# Substitutions in an antibody Fv modelled against a MerR-type protein

The target is an HTH merR-type domain-containing protein from Methyloligella, possibly a single domain of it: MLDERDLVSKVEQLTVTRLRVWVSEGWIRPADTDAKAYSEADLARAALIRDLVDDLGVNEEEVPVILNLIDQIHGLRSELRVLVEAINELSDDSRTQLKERISLRRSKRIG

The starting antibody Fv: VH: QVQLVQSGAEVKKPGSSVKVSCKASGGIFMFYIISWVRQAPGQGLEWMGGIFRLLGIANYAQKFQGRVTITADESSAYMELSSLRSEDTAVYYCATRKYTLDSYKGEYWGQGTLVTVSS VL: DIQMTQSPSTLSASVGDRVTITCRASQNIDDALAWYQQKPGKAPNLLIYKASILVTGVPSRFSGSGSGTEFTLTISSLQPDDLATYYCQQVYKGRTFGQGTKVEVK

A model of the two together, with the target as the first chain:
Amino acid sequence: MLDERDLVSKVEQLTVTRLRVWVSEGWIRPADTDAKAYSEADLARAALIRDLVDDLGVNEEEVPVILNLIDQIHGLRSELRVLVEAINELSDDSRTQLKERISLRRSKRIG
Amino acid sequence: QVQLVQSGAEVKKPGSSVKVSCKASGGIFMFYIISWVRQAPGQGLEWMGGIFRLLGIANYAQKFQGRVTITADESSAYMELSSLRSEDTAVYYCATRKYTLDSYKGEYWGQGTLVTVSS
Amino acid sequence: DIQMTQSPSTLSASVGDRVTITCRASQNIDDALAWYQQKPGKAPNLLIYKASILVTGVPSRFSGSGSGTEFTLTISSLQPDDLATYYCQQVYKGRTFGQGTKVEVK
């Protein structure tokens, strides 16, 4: 786990004050705010927020919308990974049936 | 392993436009911000702009404002430069910053696309 | 846009020499500075970010220092493999490269 100093030291233009604002806004959610317990994913998120704001000029009203969309995408990908892993444990016959059903449903959505 | 693969070299006439593509493989959603950088022969690097792919939010260097358009879709980012002049002859690179679980920062760069502007 | 000025434009040094390249920003950019190495015919390669943090895999003879408006890239003992052009880049607001410093090994 990383502490507050680790994040501040590794992300350009990030200060303790700026980081604490982002935590209070819910943009970064550490496991324990008092213990300053940040993950490597929190570090990557802080770097992304910095680049959105400082490189691309994203305003503060847009940041939570962007982060929510990113979180939904990661959540969906995580669920899909779980399903694929479960599918790979099926028998060959069951897996083939499932693939045929998926293809049929995709065709109905198009047509 | 993720890579950025750019479209092939182009020869263009003055006054025309060029559109260079940059395709990310192996985890496209992990490359949220794509930057474009060019380098004229024997010259230095110039940052042209960047885009947040998911929403198409772009920012441009002042030198290119009005002539460059950076766009993106699910798999690719694009840089279009209009009203081409001979000075726009350059290698055009796309690049993205690494937002990974590693404790250090790194970057991925495309292989470069030579655009030649000549009569 | 923030302007970045490098010096010298060209530098000739012998193998084993200590090489110093400087970069000046037109305004305070805190520590939001990167250093790149570019070998002929190749894309740039990131060496240092946040003024002083060495990217994993970059030789330890490279180091960076500075903050505010003045920054330095140092190669402690020049090697033949260090023949390249070096660029600073501010990342404080948008991005801007310096004009580059060509290092020649003689």

The site combines a hydrophobic, largely helical surface (Leu48, Leu52, Leu56, Ile66, Leu69, Ile70, Ile73), a charged stretch (Arg50, Asp51, Asp55) and a loop from Val11 to Leu14. Every structure and binding outcome here is computed rather than measured.

Binder residues are marked VH or VL, and all others belong to the target. Numbering is sequential along each chain. Each candidate is made from and compared with the reference, the best design so far, initially the starting Fv.

## 1. VH I51V / VL D31T

VH Ile51 grazes target Leu56, and VL Asp31 grazes Gln13. What follows from shortening the first and removing the second's charge?

Result: Predicted binding is stronger, and both substitutions enter the reference. VH Val51 stays beside Leu56, VL Thr31 brushes Glu12, and VL Lys50 gains a backbone hydrogen bond with Glu12, although VH Arg97 loses its salt bridge there. Removing a negative charge near Glu12 may help, but neither substitution can be credited separately.

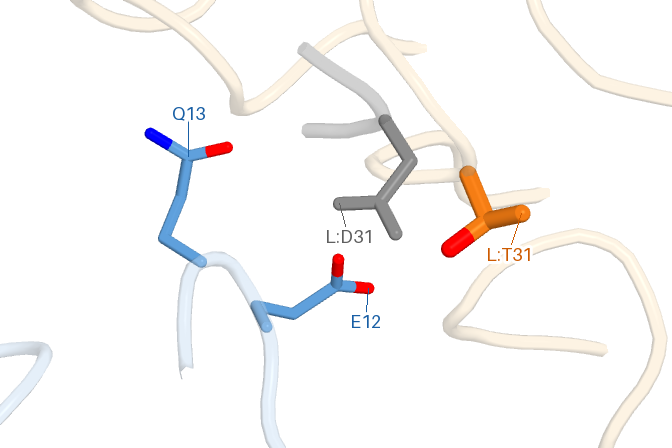
VL D31T with target Glu12 and Gln13, showing the old side chain in gray, the new in orange and target residues in blue. In every panel, a dashed line is a polar contact in that particular model; the text goes by what most predictions agree on, which may be fewer bonds.

## 2. VH Y32L / VH D102N

VH Tyr32 rests against target Ile70, while VH Asp102 just reaches Glu40. How do leucine and asparagine compare?

Result: Predicted binding is about the same, and the reference stays. VH Leu32 meets Leu48 instead, and VH Asn102 has no consistent contact. VH Ile57 gains Ile66, while VH Tyr99 loses its hydrogen bond to Asp51, so gains and losses may cancel.

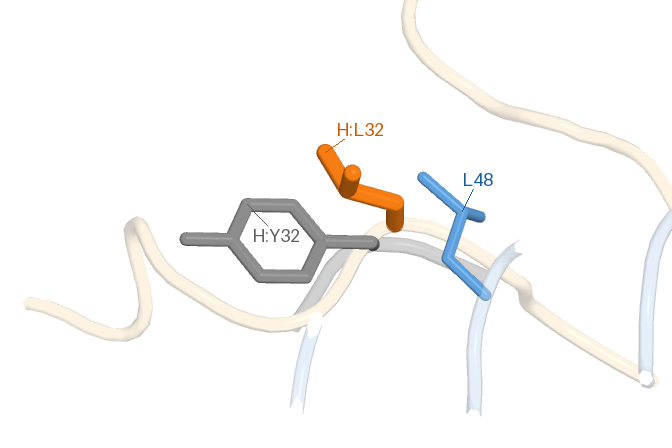
VH Y32L with target Leu48, the earlier binder superimposed on the new pose.

## 3. VH S103Y

VH Ser103, in CDR-H3, has no lasting contact with the target. What does a large aromatic side chain do here?

Result: The candidate is a comparable predicted binder and is not kept. VH Tyr103 lies against Ala47, and VL Gly94 gains a backbone hydrogen bond with Asp54. The added contacts bring no evident advantage.

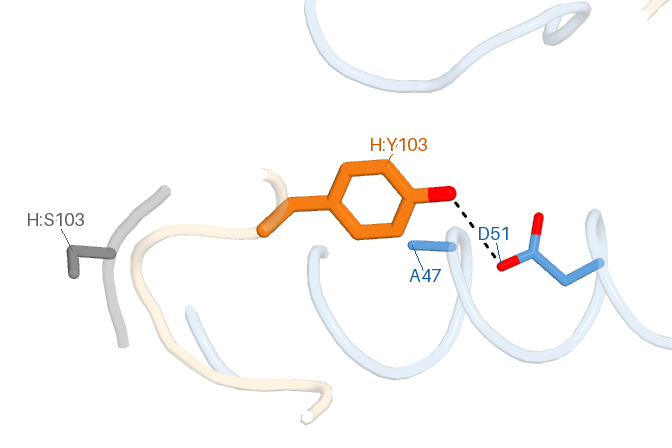
VH S103Y with target Ala47 and Asp51, the earlier binder superimposed on the new pose.

## 4. VH G50D / VL R95S

VH Gly50 lightly touches target Leu56. VL Arg95 forms salt bridges with Asp51 and Asp55 but also lies near the positive Arg50. How does rearranging these charges fare?

Result: Predicted binding is much weaker, and the reference stands. No reliable pose emerges. Plausibly, serine forfeits the salt bridges while aspartate adds bulk and negative charge near an acidic surface, though the two effects cannot be separated.

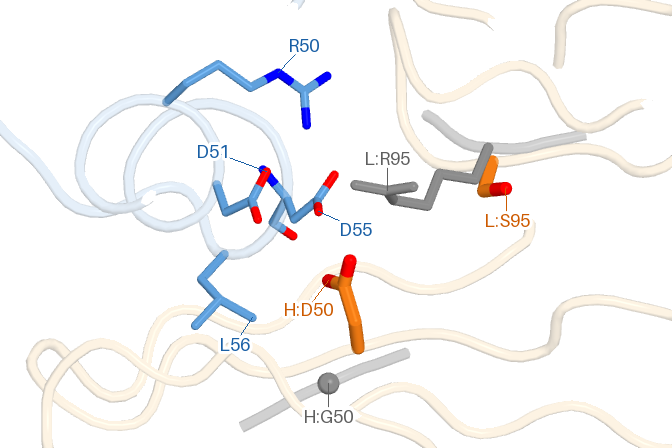
VH G50D / VL R95S superimposed on the reference pose, with target Arg50, Asp51, Asp55 and Leu56.

## 5. VL A32G

VL Ala32, in CDR-L1, skims target Glu12 and Gln13. What happens without its methyl group?

Result: This is a better predicted binder and becomes the reference. VL Gly32 keeps both light contacts. VH Trp47 now meets Asp55 and VH Tyr104 meets Val11, while VL Tyr92 loses a backbone hydrogen bond with Gln13. Extra room or flexibility may let the target loop settle against the Fv.

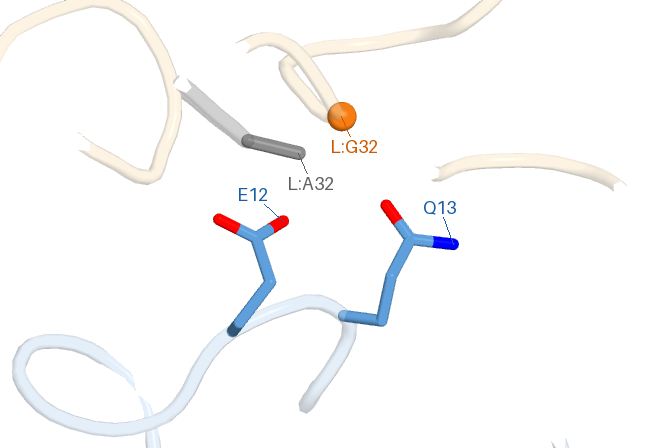
VL A32G with target Glu12 and Gln13.

## 6. VH A58T / VH S103Y

VH Ala58 has no regular target partner, and VH Ser103 now brushes Ala44 and Ala47. What comes of enlarging both?

Result: The pair gives a poorer predicted binder and is dropped. VH Thr58 grazes Leu56, while VH Tyr103 contacts Ala47 and hydrogen-bonds to Asp51. VH Phe31 takes over Ile70 and His74 from VH Tyr32, and VH Trp47 leaves Asp55. This rearrangement may cost more than it returns.

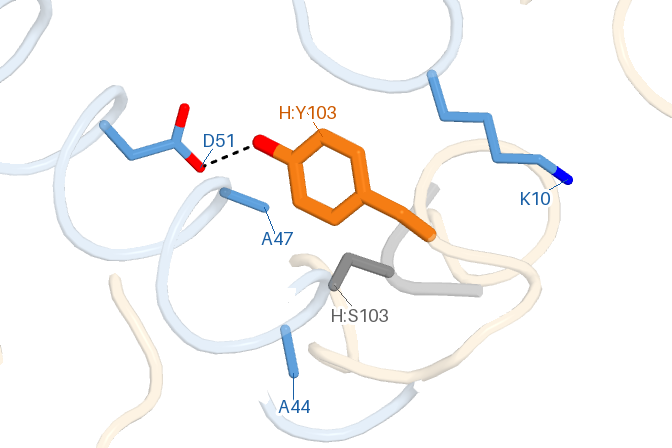
VH S103Y with target Lys10, Ala44, Ala47 and Asp51.

## 7. VH L101S / VL Y92A

VH Leu101 leans on target Glu40, and VL Tyr92 scarcely meets Gln13. What is the effect of trimming both?

Result: Predicted binding hardly changes, so the reference remains. VH Ser101 still contacts Glu40, and VL Ala92 brushes Gln13 and Asp54. Backbone hydrogen bonds join VL Gly32 to Gln13 and VL Gly94 to Asp54, while VH Trp47 loses Asp55. Neither large side chain appears essential.

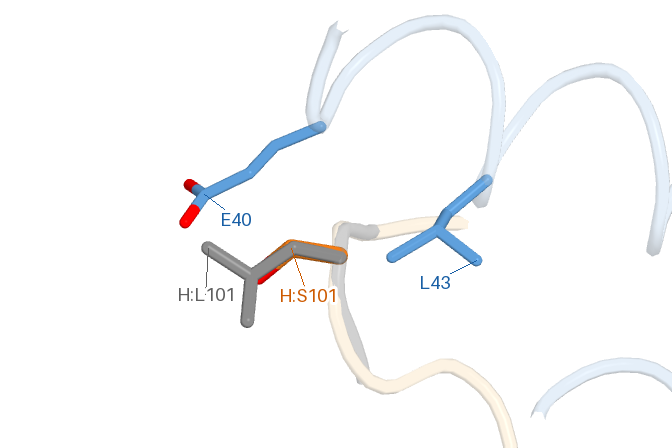
VH L101S with target Glu40 and Leu43.

## 8. VH Y32W / VL R95L

VH Tyr32 contacts target Ile70 and hydrogen-bonds to His74, while VL Arg95 pairs with Asp51 and Asp55. How do more hydrophobic residues perform?

Result: The candidate is a far poorer predicted binder and is set aside. VH Trp32 covers Leu48, Ile70 and Ile73 without the His74 bond, and VL Leu95 touches Asp55 but cannot form salt bridges. Leaving the aspartates without this positive partner is a likely cost, although tryptophan may contribute.

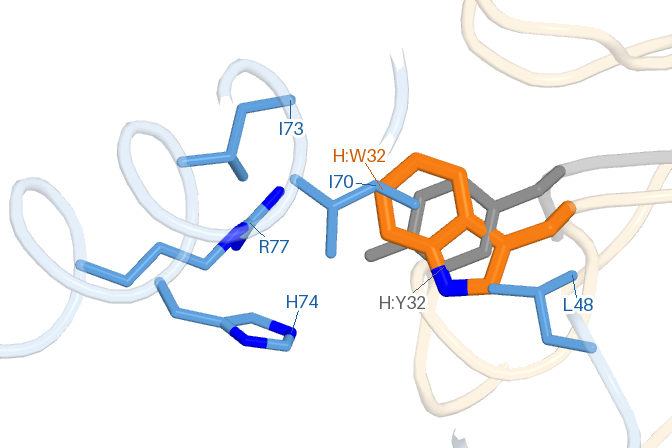
VH Y32W with target Leu48, Ile70, Ile73, His74 and Arg77.

## 9. VH S103Y

With VL Gly32 in the reference, VH Ser103 sits at the edge of target Ala44 and Ala47. How does tyrosine alone fare in this setting?

Result: Predicted binding is weaker, and serine stays. VH Tyr103 again meets Ala47 and VH Tyr104 gains Lys10, but VH Trp47 loses Asp55 and VL Lys50 loses its backbone bond with Glu12. The same substitution is neutral in candidate 3, so it may disturb the fit that VL A32G allows.

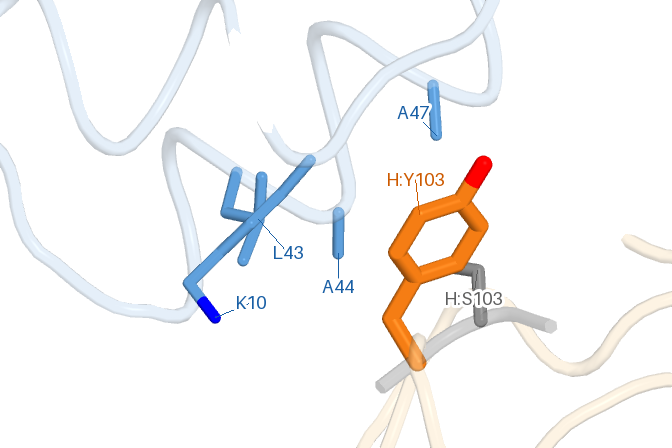
VH S103Y with target Lys10, Leu43, Ala44 and Ala47.

## 10. VH F29Y / VH N59Y

VH Phe29 lies against target Arg77. VH Asn59 hydrogen-bonds to the Asp55 backbone and contacts Leu56. What do two tyrosines do?

Result: Much weaker predicted binding leaves the reference in place. The Fv cannot be positioned with confidence. Replacing a compact amide with a ring seems more disruptive than adding a hydroxyl, but either substitution could be responsible.

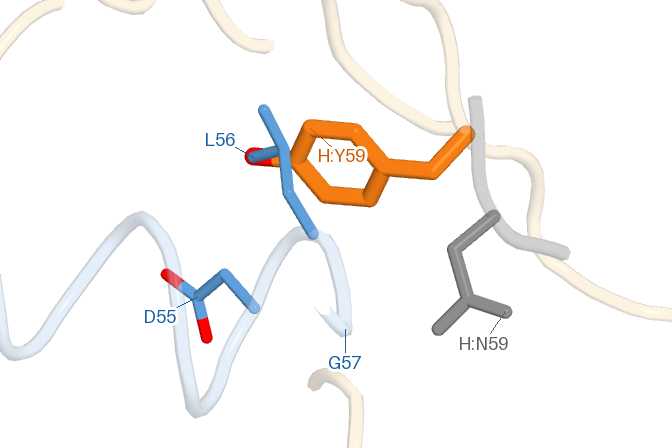
VH N59Y with target Asp55, Leu56 and Gly57.

## 11. VH G50Y / VH L54M

VH Gly50 borders target Leu56, and VH Leu54 nestles against Leu69 and Ile73. How are a ring and a more flexible hydrophobic chain received?

Result: This is a much poorer predicted binder and is not retained. Its pose is uncertain. Tyrosine may not fit the space around the glycine, while methionine's share remains unknown.

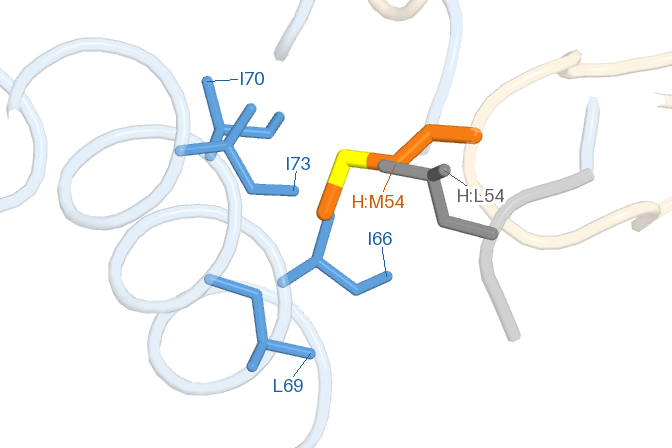
VH L54M with target Ile66, Leu69, Ile70 and Ile73.

## 12. VH G50R

VH Gly50 makes a glancing contact with target Leu56, next to the acidic Asp54 and Asp55. What does a long, positive side chain do there?

Result: Predicted binding is far weaker, with no dependable pose, and glycine is kept. Acidic, aromatic and basic replacements all accompany large losses, pointing to lack of room rather than charge. Only arginine is tested alone.

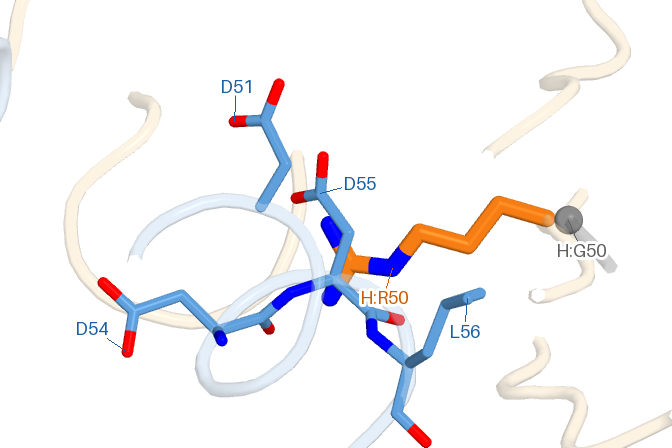
VH G50R superimposed on the reference pose, with target Asp51, Asp54, Asp55 and Leu56.

## 13. VH N59I

VH Asn59 touches target Leu56 and bonds to the Asp55 backbone. How does a nonpolar residue of similar size compare?

Result: Isoleucine makes a far poorer predicted binder, and the reference holds. No trustworthy pose is available. Isoleucine cannot make the side-chain hydrogen bond, and tyrosine in candidate 10 is probably too long to do so, suggesting that this bond matters.

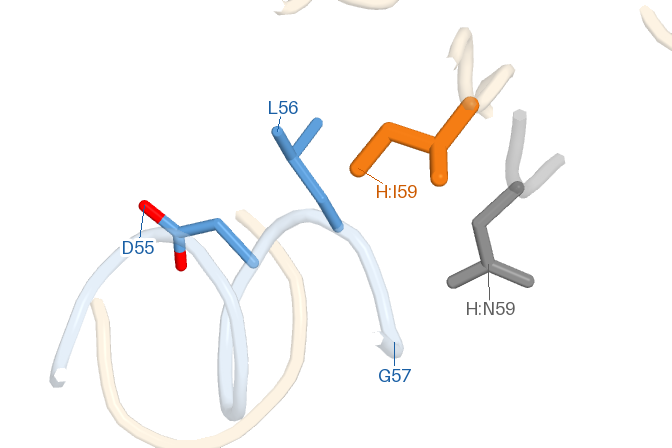
VH N59I with target Asp55, Leu56 and Gly57.

## 14. VH M30L / VH L101S

VH Met30 brushes target Arg77, and VH Leu101 rests on Glu40. What changes with leucine and serine?

Result: Predicted binding is essentially level, and neither substitution is carried forward. Both new residues keep the old contacts. VH Thr100 gains a backbone hydrogen bond with Ala44, while VH Trp47 loses Asp55. Both substituted positions seem tolerant.

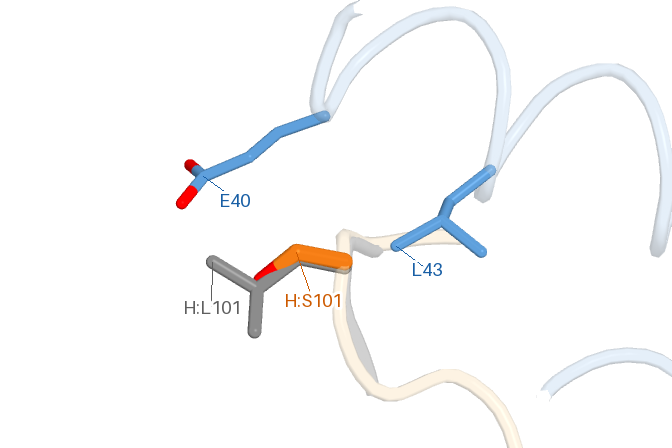
VH L101S with target Glu40 and Leu43.

## 15. VL Y92A

VL Tyr92, in CDR-L3, only skims target Gln13. What happens when removing its ring is the sole change?

Result: The candidate is a similar predicted binder, so the reference is unchanged. VL Ala92 grazes Gln13 and Asp54, and the backbone bonds of candidate 7 reappear. They may offset the contacts lost between VH Trp47 and Asp55 and between VH Tyr104 and Val11.

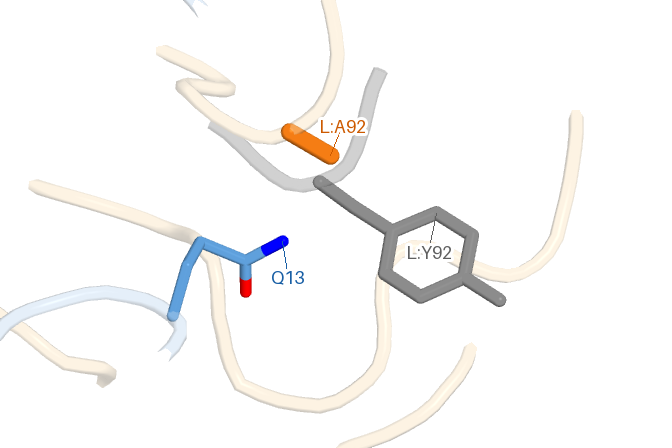
VL Y92A with target Gln13.

## 16. VH V51L

VH Val51, in CDR-H2, has marginal contact with target Leu56. How does the slightly longer leucine fare?

Result: Predicted binding is much weaker, and valine stays. VH Leu51 still grazes Leu56. VH Leu54 loses Leu69 and VL Lys50 loses its bond to Val11, but other contacts form, so the contacts do not explain the size of the loss. Valine and the original isoleucine both branch at the beta carbon, which may support this loop's shape.

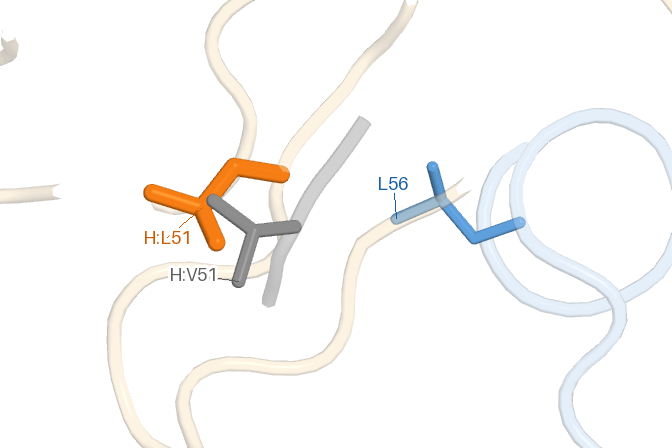
VH V51L with target Leu56.

## The final design and what the target favors

The best design is candidate 5, carrying VH I51V / VL D31T / VL A32G. It is a better predicted binder than the start, with a confidently modelled interface.

Its sequence: VH: QVQLVQSGAEVKKPGSSVKVSCKASGGIFMFYIISWVRQAPGQGLEWMGGVFRLLGIANYAQKFQGRVTITADESSAYMELSSLRSEDTAVYYCATRKYTLDSYKGEYWGQGTLVTVSS VL: DIQMTQSPSTLSASVGDRVTITCRASQNIDTGLAWYQQKPGKAPNLLIYKASILVTGVPSRFSGSGSGTEFTLTISSLQPDDLATYYCQQVYKGRTFGQGTKVEVK

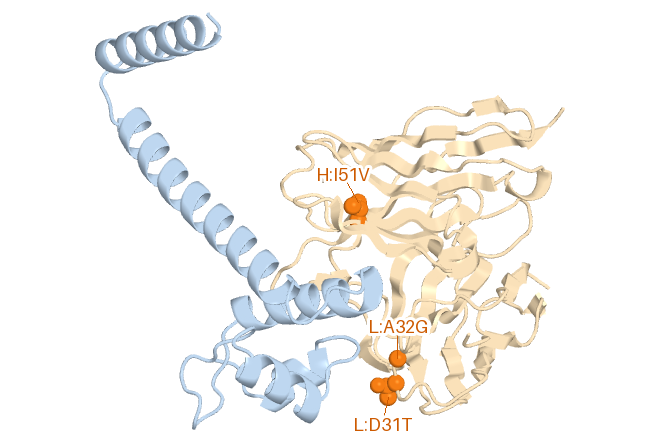
The whole final complex, with the target pale blue, the binder pale orange and side chains that differ from the start as orange spheres.

The predictions favor aromatic and aliphatic residues over the hydrophobic helical surface, supplied by VH Tyr32, Ile33, Phe52, Leu54 and Leu55. At target Asp51 and Asp55, they favor positive charges and well-placed hydrogen bonds, from VL Arg95, VH Arg97, VH Tyr99 and VH Asn59. VL Lys50 and VH Tyr104 hold the target loop. Of all these, only VH Asn59 is tested by a single substitution.

Beside those contacts, the predictions prefer glycine at VH 50 and VL 32, a beta-branched residue at VH 51, and possibly a neutral one at VL 31. VH 30, VH 101 and VL 92 tolerate the replacements tried. The predictions argue against bulk at VH 50, leucine at VH 51, isoleucine or tyrosine at VH 59, tyrosine at VH 103 alongside VL Gly32 and, on paired evidence only, removing the charge of VL Arg95.